Side-chain changes in a minibinder against streptococcal ribulose-phosphate 3-epimerase

The target is ribulose-phosphate 3-epimerase from Streptococcus, an enzyme of the pentose phosphate pathway, and the segment modelled may be only part of the protein. The site comprises an exposed strand edge, the adjoining sheet and loops, and nearby helices. The binder has 66 residues.

Target sequence: MSNNKIAPSILAADYANFASELKRIEETSAEYVHIDIMDGQFVPNITFGADVVASMRKHSKLVFDCHLMVVNPERFVDAFAQAGADIMTIHAESTLHIHGALQKLKKLA

Starting binder sequence: MRLIETRRIGDFLIVFYVDKDGELRTAEFDLSKIRSDTASEITPDGSIVTIRRNAYGHYSAIVEDN

Folding the sequences together gives this model.
């Protein structure tokens, strides 16, 4: 069941306390948590790498909806998948190798 | 794990995903007709595709199998 008018974003969380922040989200009706990954090049901010997501995964059963706002995201897809991302959005505009990104889509299905 | 790719062409957002049967699918959104930060559509394969715009104007998507 999706009651997903708004998926809470971890961007507003206390980054020193991800485990408790995730628990609070799980106490709501939310099934997803939105995780904004930024590299400072695609957008003018830097947030989290895959090791942070892997640490968060240990503390949550939520669907991890990772939004990769990074240049050349094909470099990081496997790392975020291994970290426990359930969904990854990448941007065609951020890659020089569109064919490789599409083949990655087929492989991960 | 589901990998989703978005591509913006003018006022249209194209969402690329692989459905539950392994077939590459697209969903198209006319952004000029969307009045909120989110929009959803049901595609011919029965998937529900929901897009979400962030404060930087970039879209992410989720895909729910029917």
């Amino acid at each position: 069941m999706s009651n997903n008018k708004i998926a809470p974003s971890i961007l507003a969380a206390d980054y020193a306390n991800f485990a408790s922040e995730l628990k609070r989200i799980e106490e709501t009706s939310a099934e997803y948590v939105h995780i904004d990954i930024m590299d400072g090049q695609f957008v003018p901010n830097i947030t989290f790498g895959a090791d942070v997501v892997a640490s968060m995964r240990k503390h949550s059963k939520l669907v991890f909806d990772c939004h990769l706002m990074v240049v050349n995201p094909e470099r990081f897809v496997d790392a975020f998948a291994q970290a426990g991302a359930d969904i990854m959005t990448i941007h065609a505009e951020s890659t020089l190798h569109i064919h490789g990104a599409l083949q990655k889509l087929k492989k991960l299905a | 794990m589901r990998l989703i790719e978005t591509r913006r062409i003018g006022d249209f957002l194209i969402v690329f995903y692989v459905d539950k049967d392994g077939e590459l699918r697209t969903a198209e959104f006319d952004l000029s007709k969307i009045r909120s930060d989110t929009a959803s559509e049901i595609t011919p394969d029965g998937s529900i595709v929901t897009i979400r715009r962030n404060a930087y104007g970039h879209y992410s998507a989720i895909v729910e199998d029917n």

In the starting complex, binder strand 1 pairs with the target backbone from Asp86 to Glu93. Binder strand 6 and the loop before it lie against the target's sheet and its loop around Phe42. All structures and effects on binding are computed, and none is measured. Each mutant is compared with the parent, meaning the best design so far, and changes always refer to the binder.

Here Met1→His + His58→Leu + Ala61→Trp lowers predicted binding. His1 gains a hydrogen bond to the backbone of target Ala81 but gives up methionine's packing on Asp86, Met88 and Leu108. Leu58 adds target Met69 to its contacts, while Trp61 loses alanine's backbone hydrogen bond to target Thr89. The loss cannot be assigned to any single change.

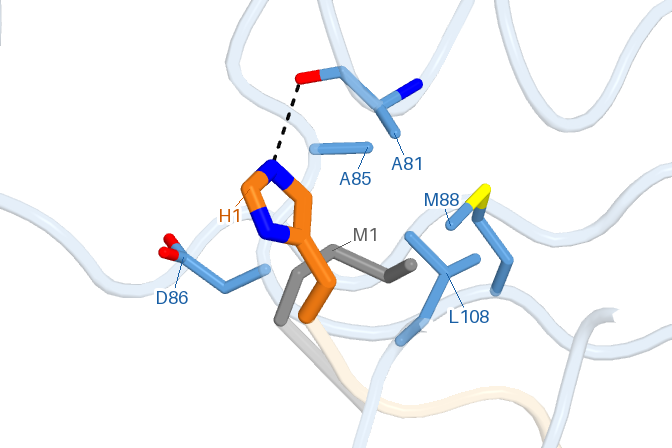
Met1→His is shown with the old side chain in gray, the new one in orange, and target Ala81, Asp86, Met88 and Leu108 in blue. These views use one predicted model apiece and draw its polar contacts as dashes; a bond that most other predictions lack is treated as absent in the text.

Once Glu23→Asn is in the sequence, affinity is expected to be about the same. Neither side chain makes a lasting contact with the target from this strand 3 position, so the charge probably matters little. The parent is retained.

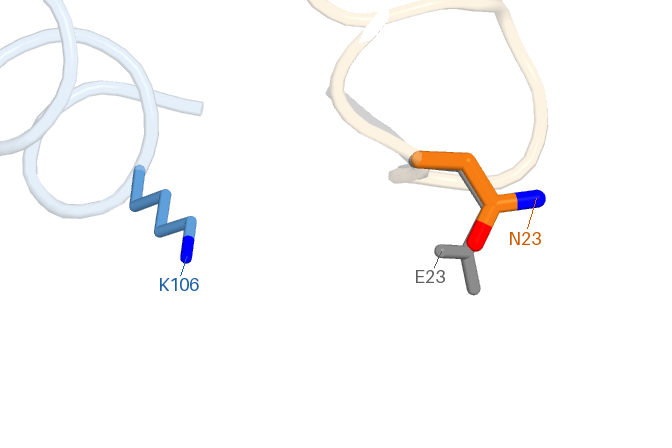
Glu23→Asn is shown with target Lys106.

In comparison to the parent, the binder carrying Glu64→Gln shows essentially no change in predicted affinity. Acid and amide alike only graze target Tyr32 from strand 6, and Glu64 stays.

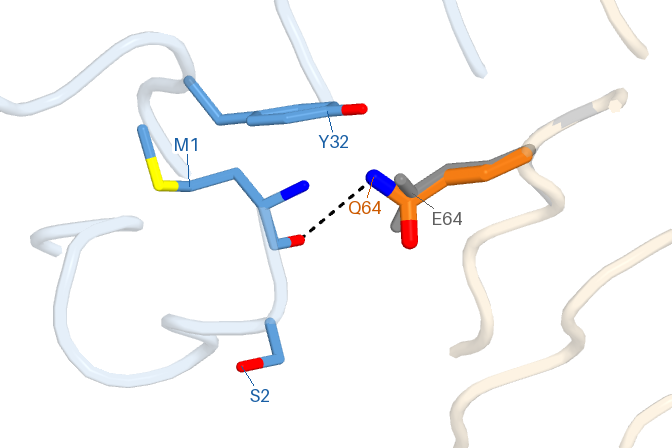
Glu64→Gln is shown with target Met1, Ser2 and Tyr32.

Here His58→Lys raises modelled binding. On strand 6, histidine rests against target Phe42 and His91, and lysine keeps both while extending to Val43 and Met69. Its long, flexible hydrocarbon stem may follow this largely nonpolar surface better than a rigid ring. This mutant becomes the parent.

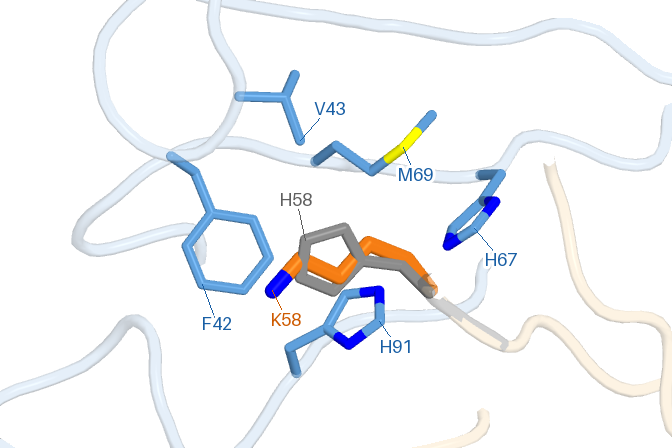
His58→Lys is shown with target Phe42, Val43, Met69 and His91.

Once Lys58→Val is in place, predicted affinity is lower. Valine still meets target Phe42, Met69 and His91 and picks up His67, but it no longer reaches Val43. Reach and shape therefore seem to matter more here than hydrophobicity alone, and Lys58 stays.

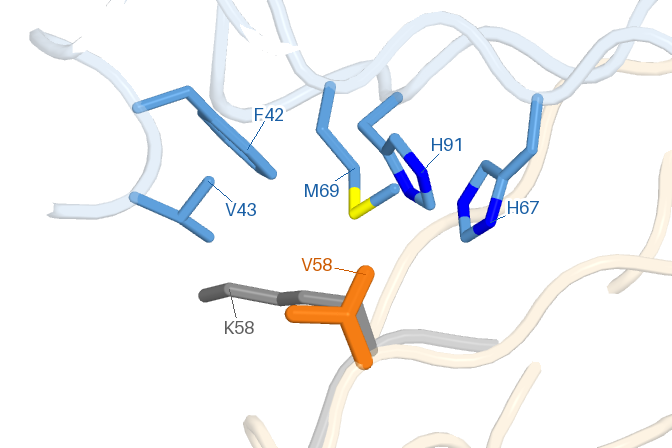
Lys58→Val is shown with target Phe42, Val43, His67, Met69 and His91.

Relative to the parent, Phe16→His + Val18→Gln + Tyr56→Val gives about the same computed affinity. On strand 2, position 16 loses a faint contact with target Leu105, and position 18 loosens against Ala109. Val56 only skims target Val43 and Met69, where tyrosine lay against Met38, Val43 and Pro44. A new hydrogen bond from binder Asn54 to target Asp36 may offset these losses, but the changes are not adopted.

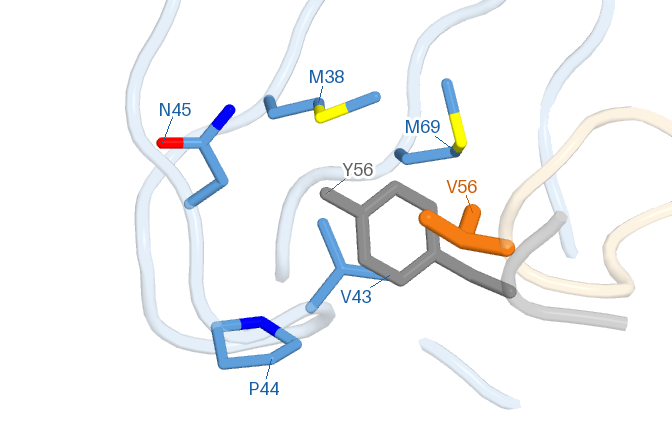
Tyr56→Val is shown with target Met38, Val43, Pro44 and Met69.

Here Arg2→Lys + Lys58→Pro + Ile62→Thr weakens predicted binding. Lys2 preserves the backbone pairing with target Asp86 and Met88. Pro58 loses target His91, Thr62 loses target Tyr32, and the salt bridge between binder Glu64 and target Lys5 disappears. Proline lacks a backbone NH and often disturbs strands, although its effect is not isolated here.

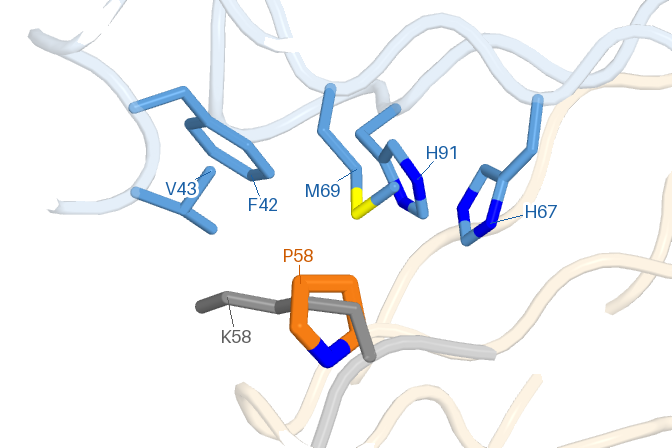
Lys58→Pro is shown with target Phe42, Val43, Met69 and His91.

Once Arg8→Lys + Ile42→Lys + Asn54→Gly is in the sequence, affinity is expected to be higher. Lys8 keeps arginine's backbone hydrogen bond to target Glu93, and binder position 42 has no stable contact before or after. Gly54 sheds asparagine's marginal contacts with target Asp36, His67 and Met69. Elsewhere, binder Tyr56 gains target Asn45, while binder Lys58 and Arg52 lose target His91 and Ile6, respectively. These shifts do not clearly explain the gain, and all three changes pass together into the new parent.

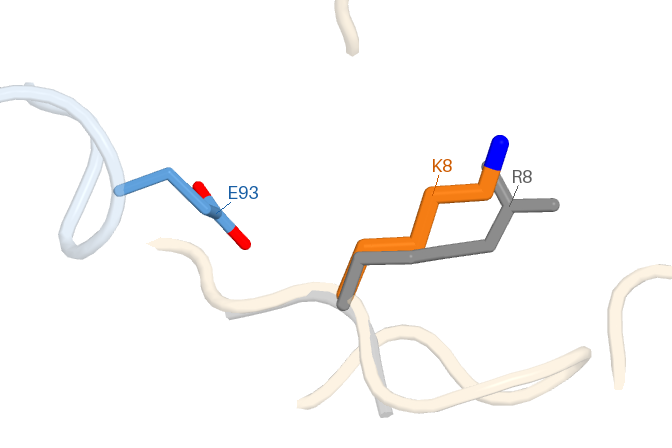
Arg8→Lys is shown with target Glu93.

In comparison to this parent, the binder carrying Leu3→Lys shows a loss of predicted affinity. Leucine projects from strand 1 onto target Met88 and Ile90, whereas lysine leaves both and rests only on Val77. A charged group is probably ill suited to this hydrophobic patch.

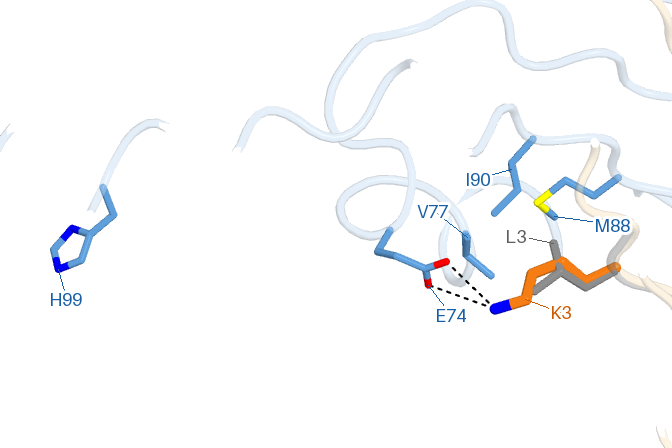
Leu3→Lys is shown with target Val77, Met88 and Ile90.

Here Ser60→Thr reduces modelled binding. Both residues sit on strand 6 against target His67 and Thr89. Threonine also meets target His34, while binder Arg52 loses its own contact with that histidine. The extra methyl group may crowd a tight space, and serine is kept.

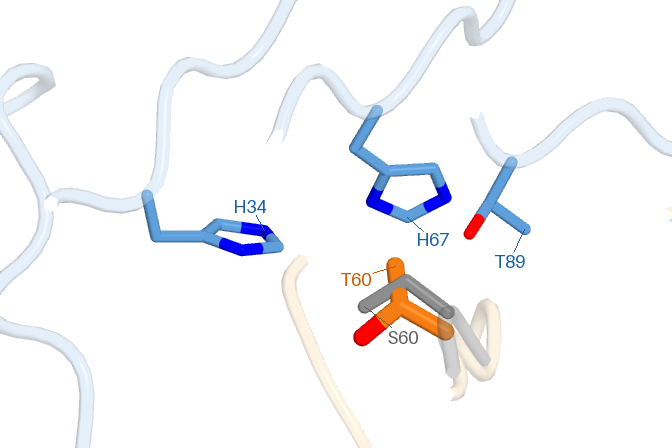
Ser60→Thr is shown with target His34, His67 and Thr89.

With Glu5→Asp in the sequence, predicted affinity is lower. Glutamate lies against target Ile90 and Ala92, whereas the shorter aspartate leaves Ile90 and hydrogen-bonds to the Ala92 backbone. Further along strand 1, binder Thr6 trades its backbone pairing with Ala92 for a bond to His91, Arg7 lifts off Ala92, and Lys8 loses its bond to Glu93. A carboxylate so close to the main chain appears to disrupt the strand pairing.

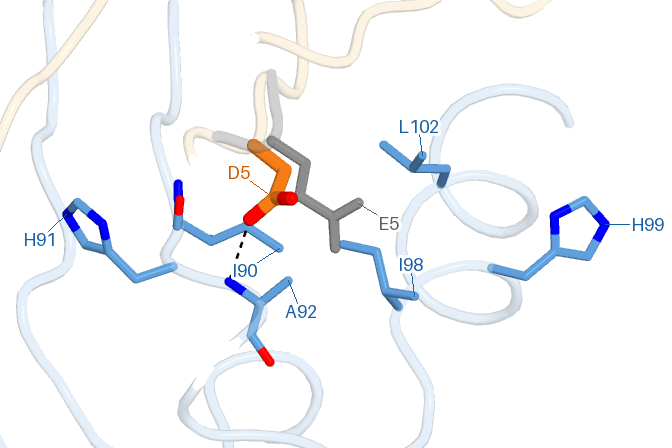
Glu5→Asp is shown with target Ile90, His91 and Ala92.

Compared with the parent, the binder carrying Arg52→Phe shows little change in computed affinity. On strand 5, arginine hydrogen-bonds to the backbone of target Ala7 and lies against His34, while phenylalanine only brushes target Lys5. The lost contacts may be minor, or balanced by a new hydrogen bond from binder Glu64 to target Tyr32. Arg52 remains.

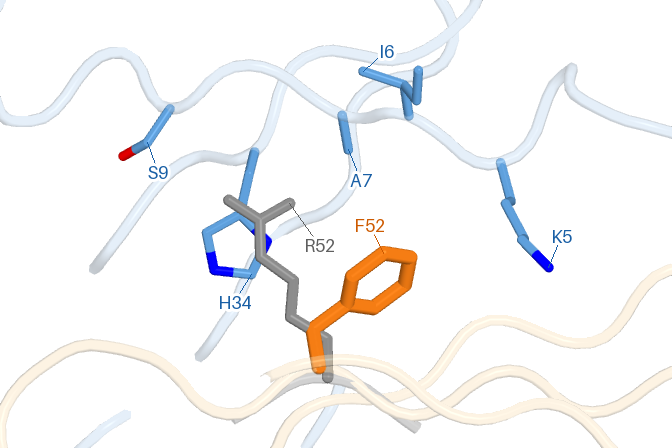
Arg52→Phe is shown with target Lys5, Ala7 and His34.

Here Leu3→Tyr lowers predicted binding. Tyrosine keeps leucine's contacts with target Met88 and Ile90 and adds Val77, Ala101 and Leu105, so lost packing does not explain the result. The bulky ring or its polar hydroxyl may fit this patch less comfortably than leucine.

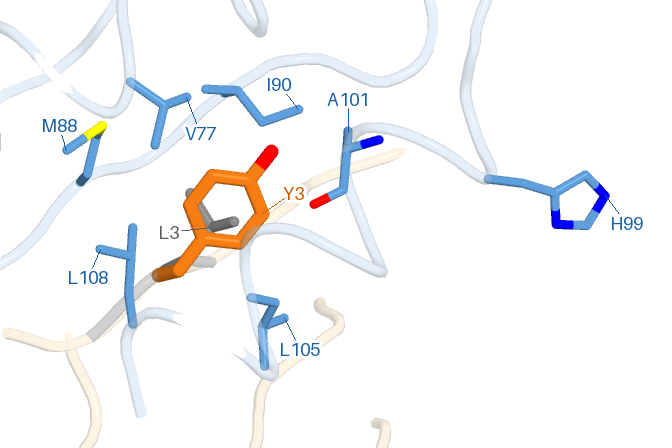
Leu3→Tyr is shown with target Val77, Met88, Ile90, Ala101 and Leu105.

Once Ile48→Val is introduced, affinity is expected to be essentially unchanged. Shortening this strand 5 side chain removes only a glancing contact with target Lys5, and the parent is retained.

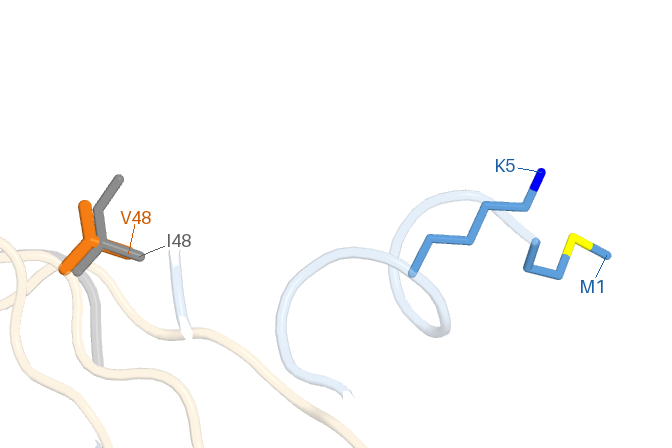
Ile48→Val is shown with target Met1 and Lys5.

Relative to the parent, Leu24→Met leaves predicted affinity about level. Neither hydrophobic side chain consistently engages the target from strand 3 in this background, so leucine stays.

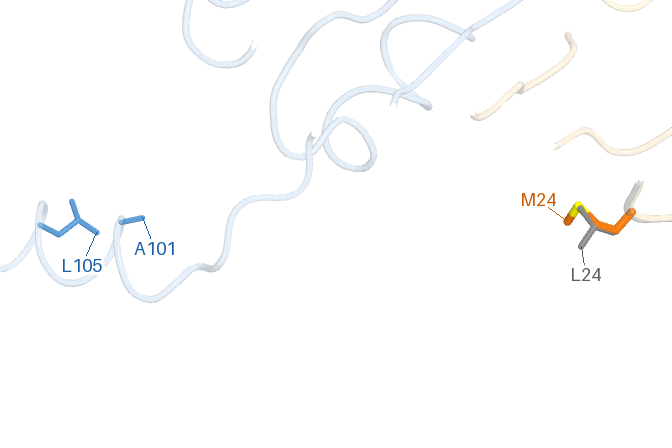
Leu24→Met is shown with target Ala101 and Leu105.

Here Leu3→Val + Ala55→Ile + Tyr56→Phe decreases modelled binding. Val3 holds target Met88 and Ile90 and adds Leu105 and Leu108. Ile55 settles on target Met38 and Met69, which alanine only grazed, and Phe56 keeps tyrosine's contacts. The contacts offer no clear cause, and this mutant does not separate the three changes.

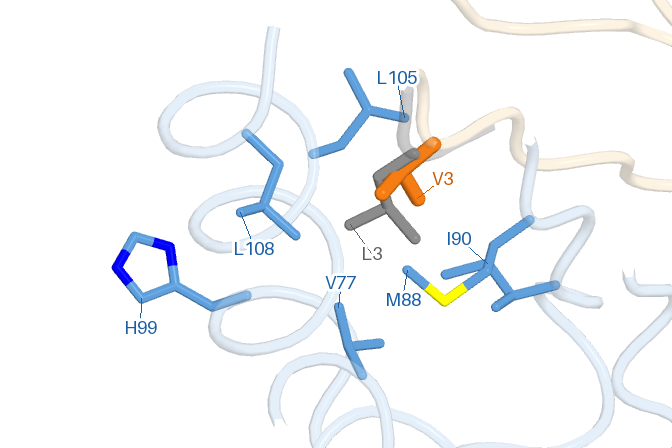
Leu3→Val is shown with target Met88, Ile90, Leu105 and Leu108.

Once Ile4→Gly is in the sequence, predicted affinity is far lower. The backbone hydrogen bonds from position 4 to target Met88 and Ile90 survive, so the contacts do not account for so large a drop. Isoleucine strongly favors a strand conformation, and flexible glycine may destabilize the pairing strand or its packing within the binder.

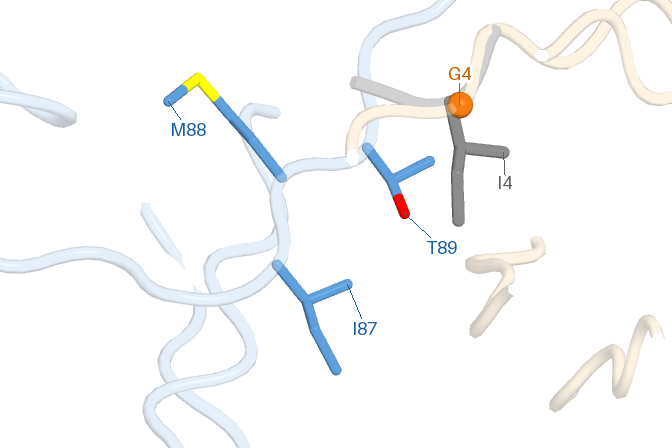
Ile4→Gly is shown with target Ile87, Met88 and Thr89.

In comparison to the parent, the binder carrying Glu5→Ile shows a gain in predicted affinity. Isoleucine keeps glutamate's contacts with target Ile90 and Ala92 and reaches Ala101, Leu102 and Leu105 on the adjacent helix. Binder Val18 and Leu24 also close onto Leu105, and Lys58 regains target His91. Together with the aspartate result, this suggests that the pocket prefers a nonpolar, strand-forming residue to an acid. This mutant becomes the parent.

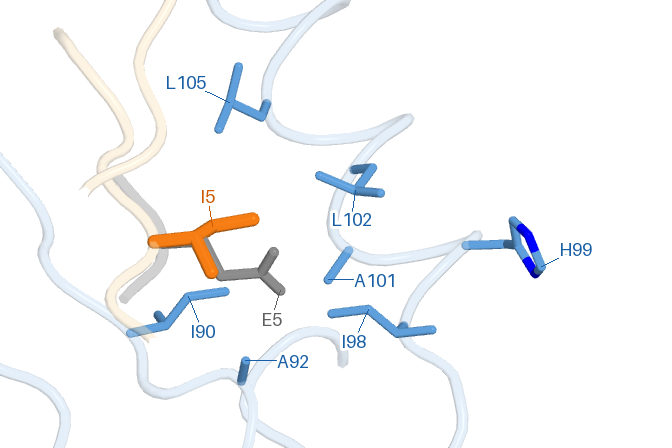
Glu5→Ile is shown with target Ile90, Ala92, Ala101, Leu102 and Leu105.

Here Tyr56→Phe keeps predicted binding steady. Either ring lies against target Met38, Val43, Pro44 and Asn45, so the hydroxyl appears dispensable. This also suggests that the earlier loss involving Phe56 arose at position 3 or 55, although the parent differed. Tyrosine is retained.

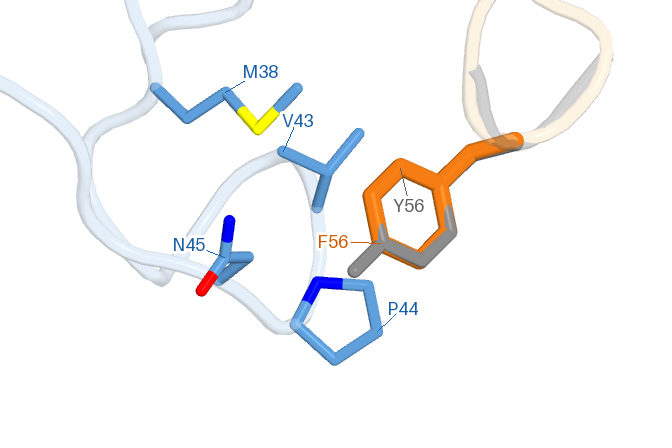
Tyr56→Phe is shown with target Met38, Val43, Pro44 and Asn45.

The best design overall carries Glu5→Ile + Arg8→Lys + Ile42→Lys + Asn54→Gly + His58→Lys. It is predicted to bind far better than the starting binder, and its interface is modelled with confidence.

Final binder sequence: MRLIITRKIGDFLIVFYVDKDGELRTAEFDLSKIRSDTASEKTPDGSIVTIRRGAYGKYSAIVEDN

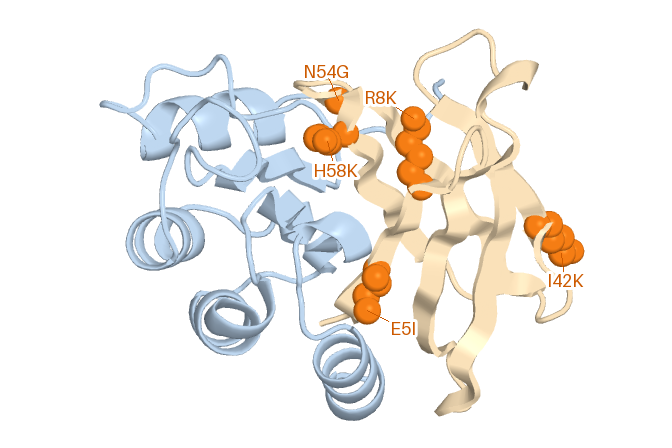
The final complex is shown with the target in pale blue, the binder in pale orange, and side chains that differ from the start as orange spheres.

The predictions favor a binder whose first strand pairs firmly with target Asp86 to Glu93 and presents medium-sized aliphatic side chains to the hydrophobic surface formed by target Met88, Ile90 and the Leu105 helix. Leucine suits binder position 3, and isoleucine suits positions 4 and 5. They disfavor lysine or tyrosine at 3, acids at 5 and, above all, glycine at 4.

On the other side of the interface, the predictions favor a long, flexible lysine at binder position 58, reaching target Phe42, Val43 and Met69, over histidine or valine. They also favor a small serine at 60 over threonine. Either tyrosine or phenylalanine serves at 56, while binder positions 23, 24, 48, 52 and 64 tolerate the substitutions tried. Lys8, Lys42 and Gly54 are supported only as a set. Added contacts do not by themselves ensure higher predicted affinity, and the size and polarity of each side chain appear to matter as well.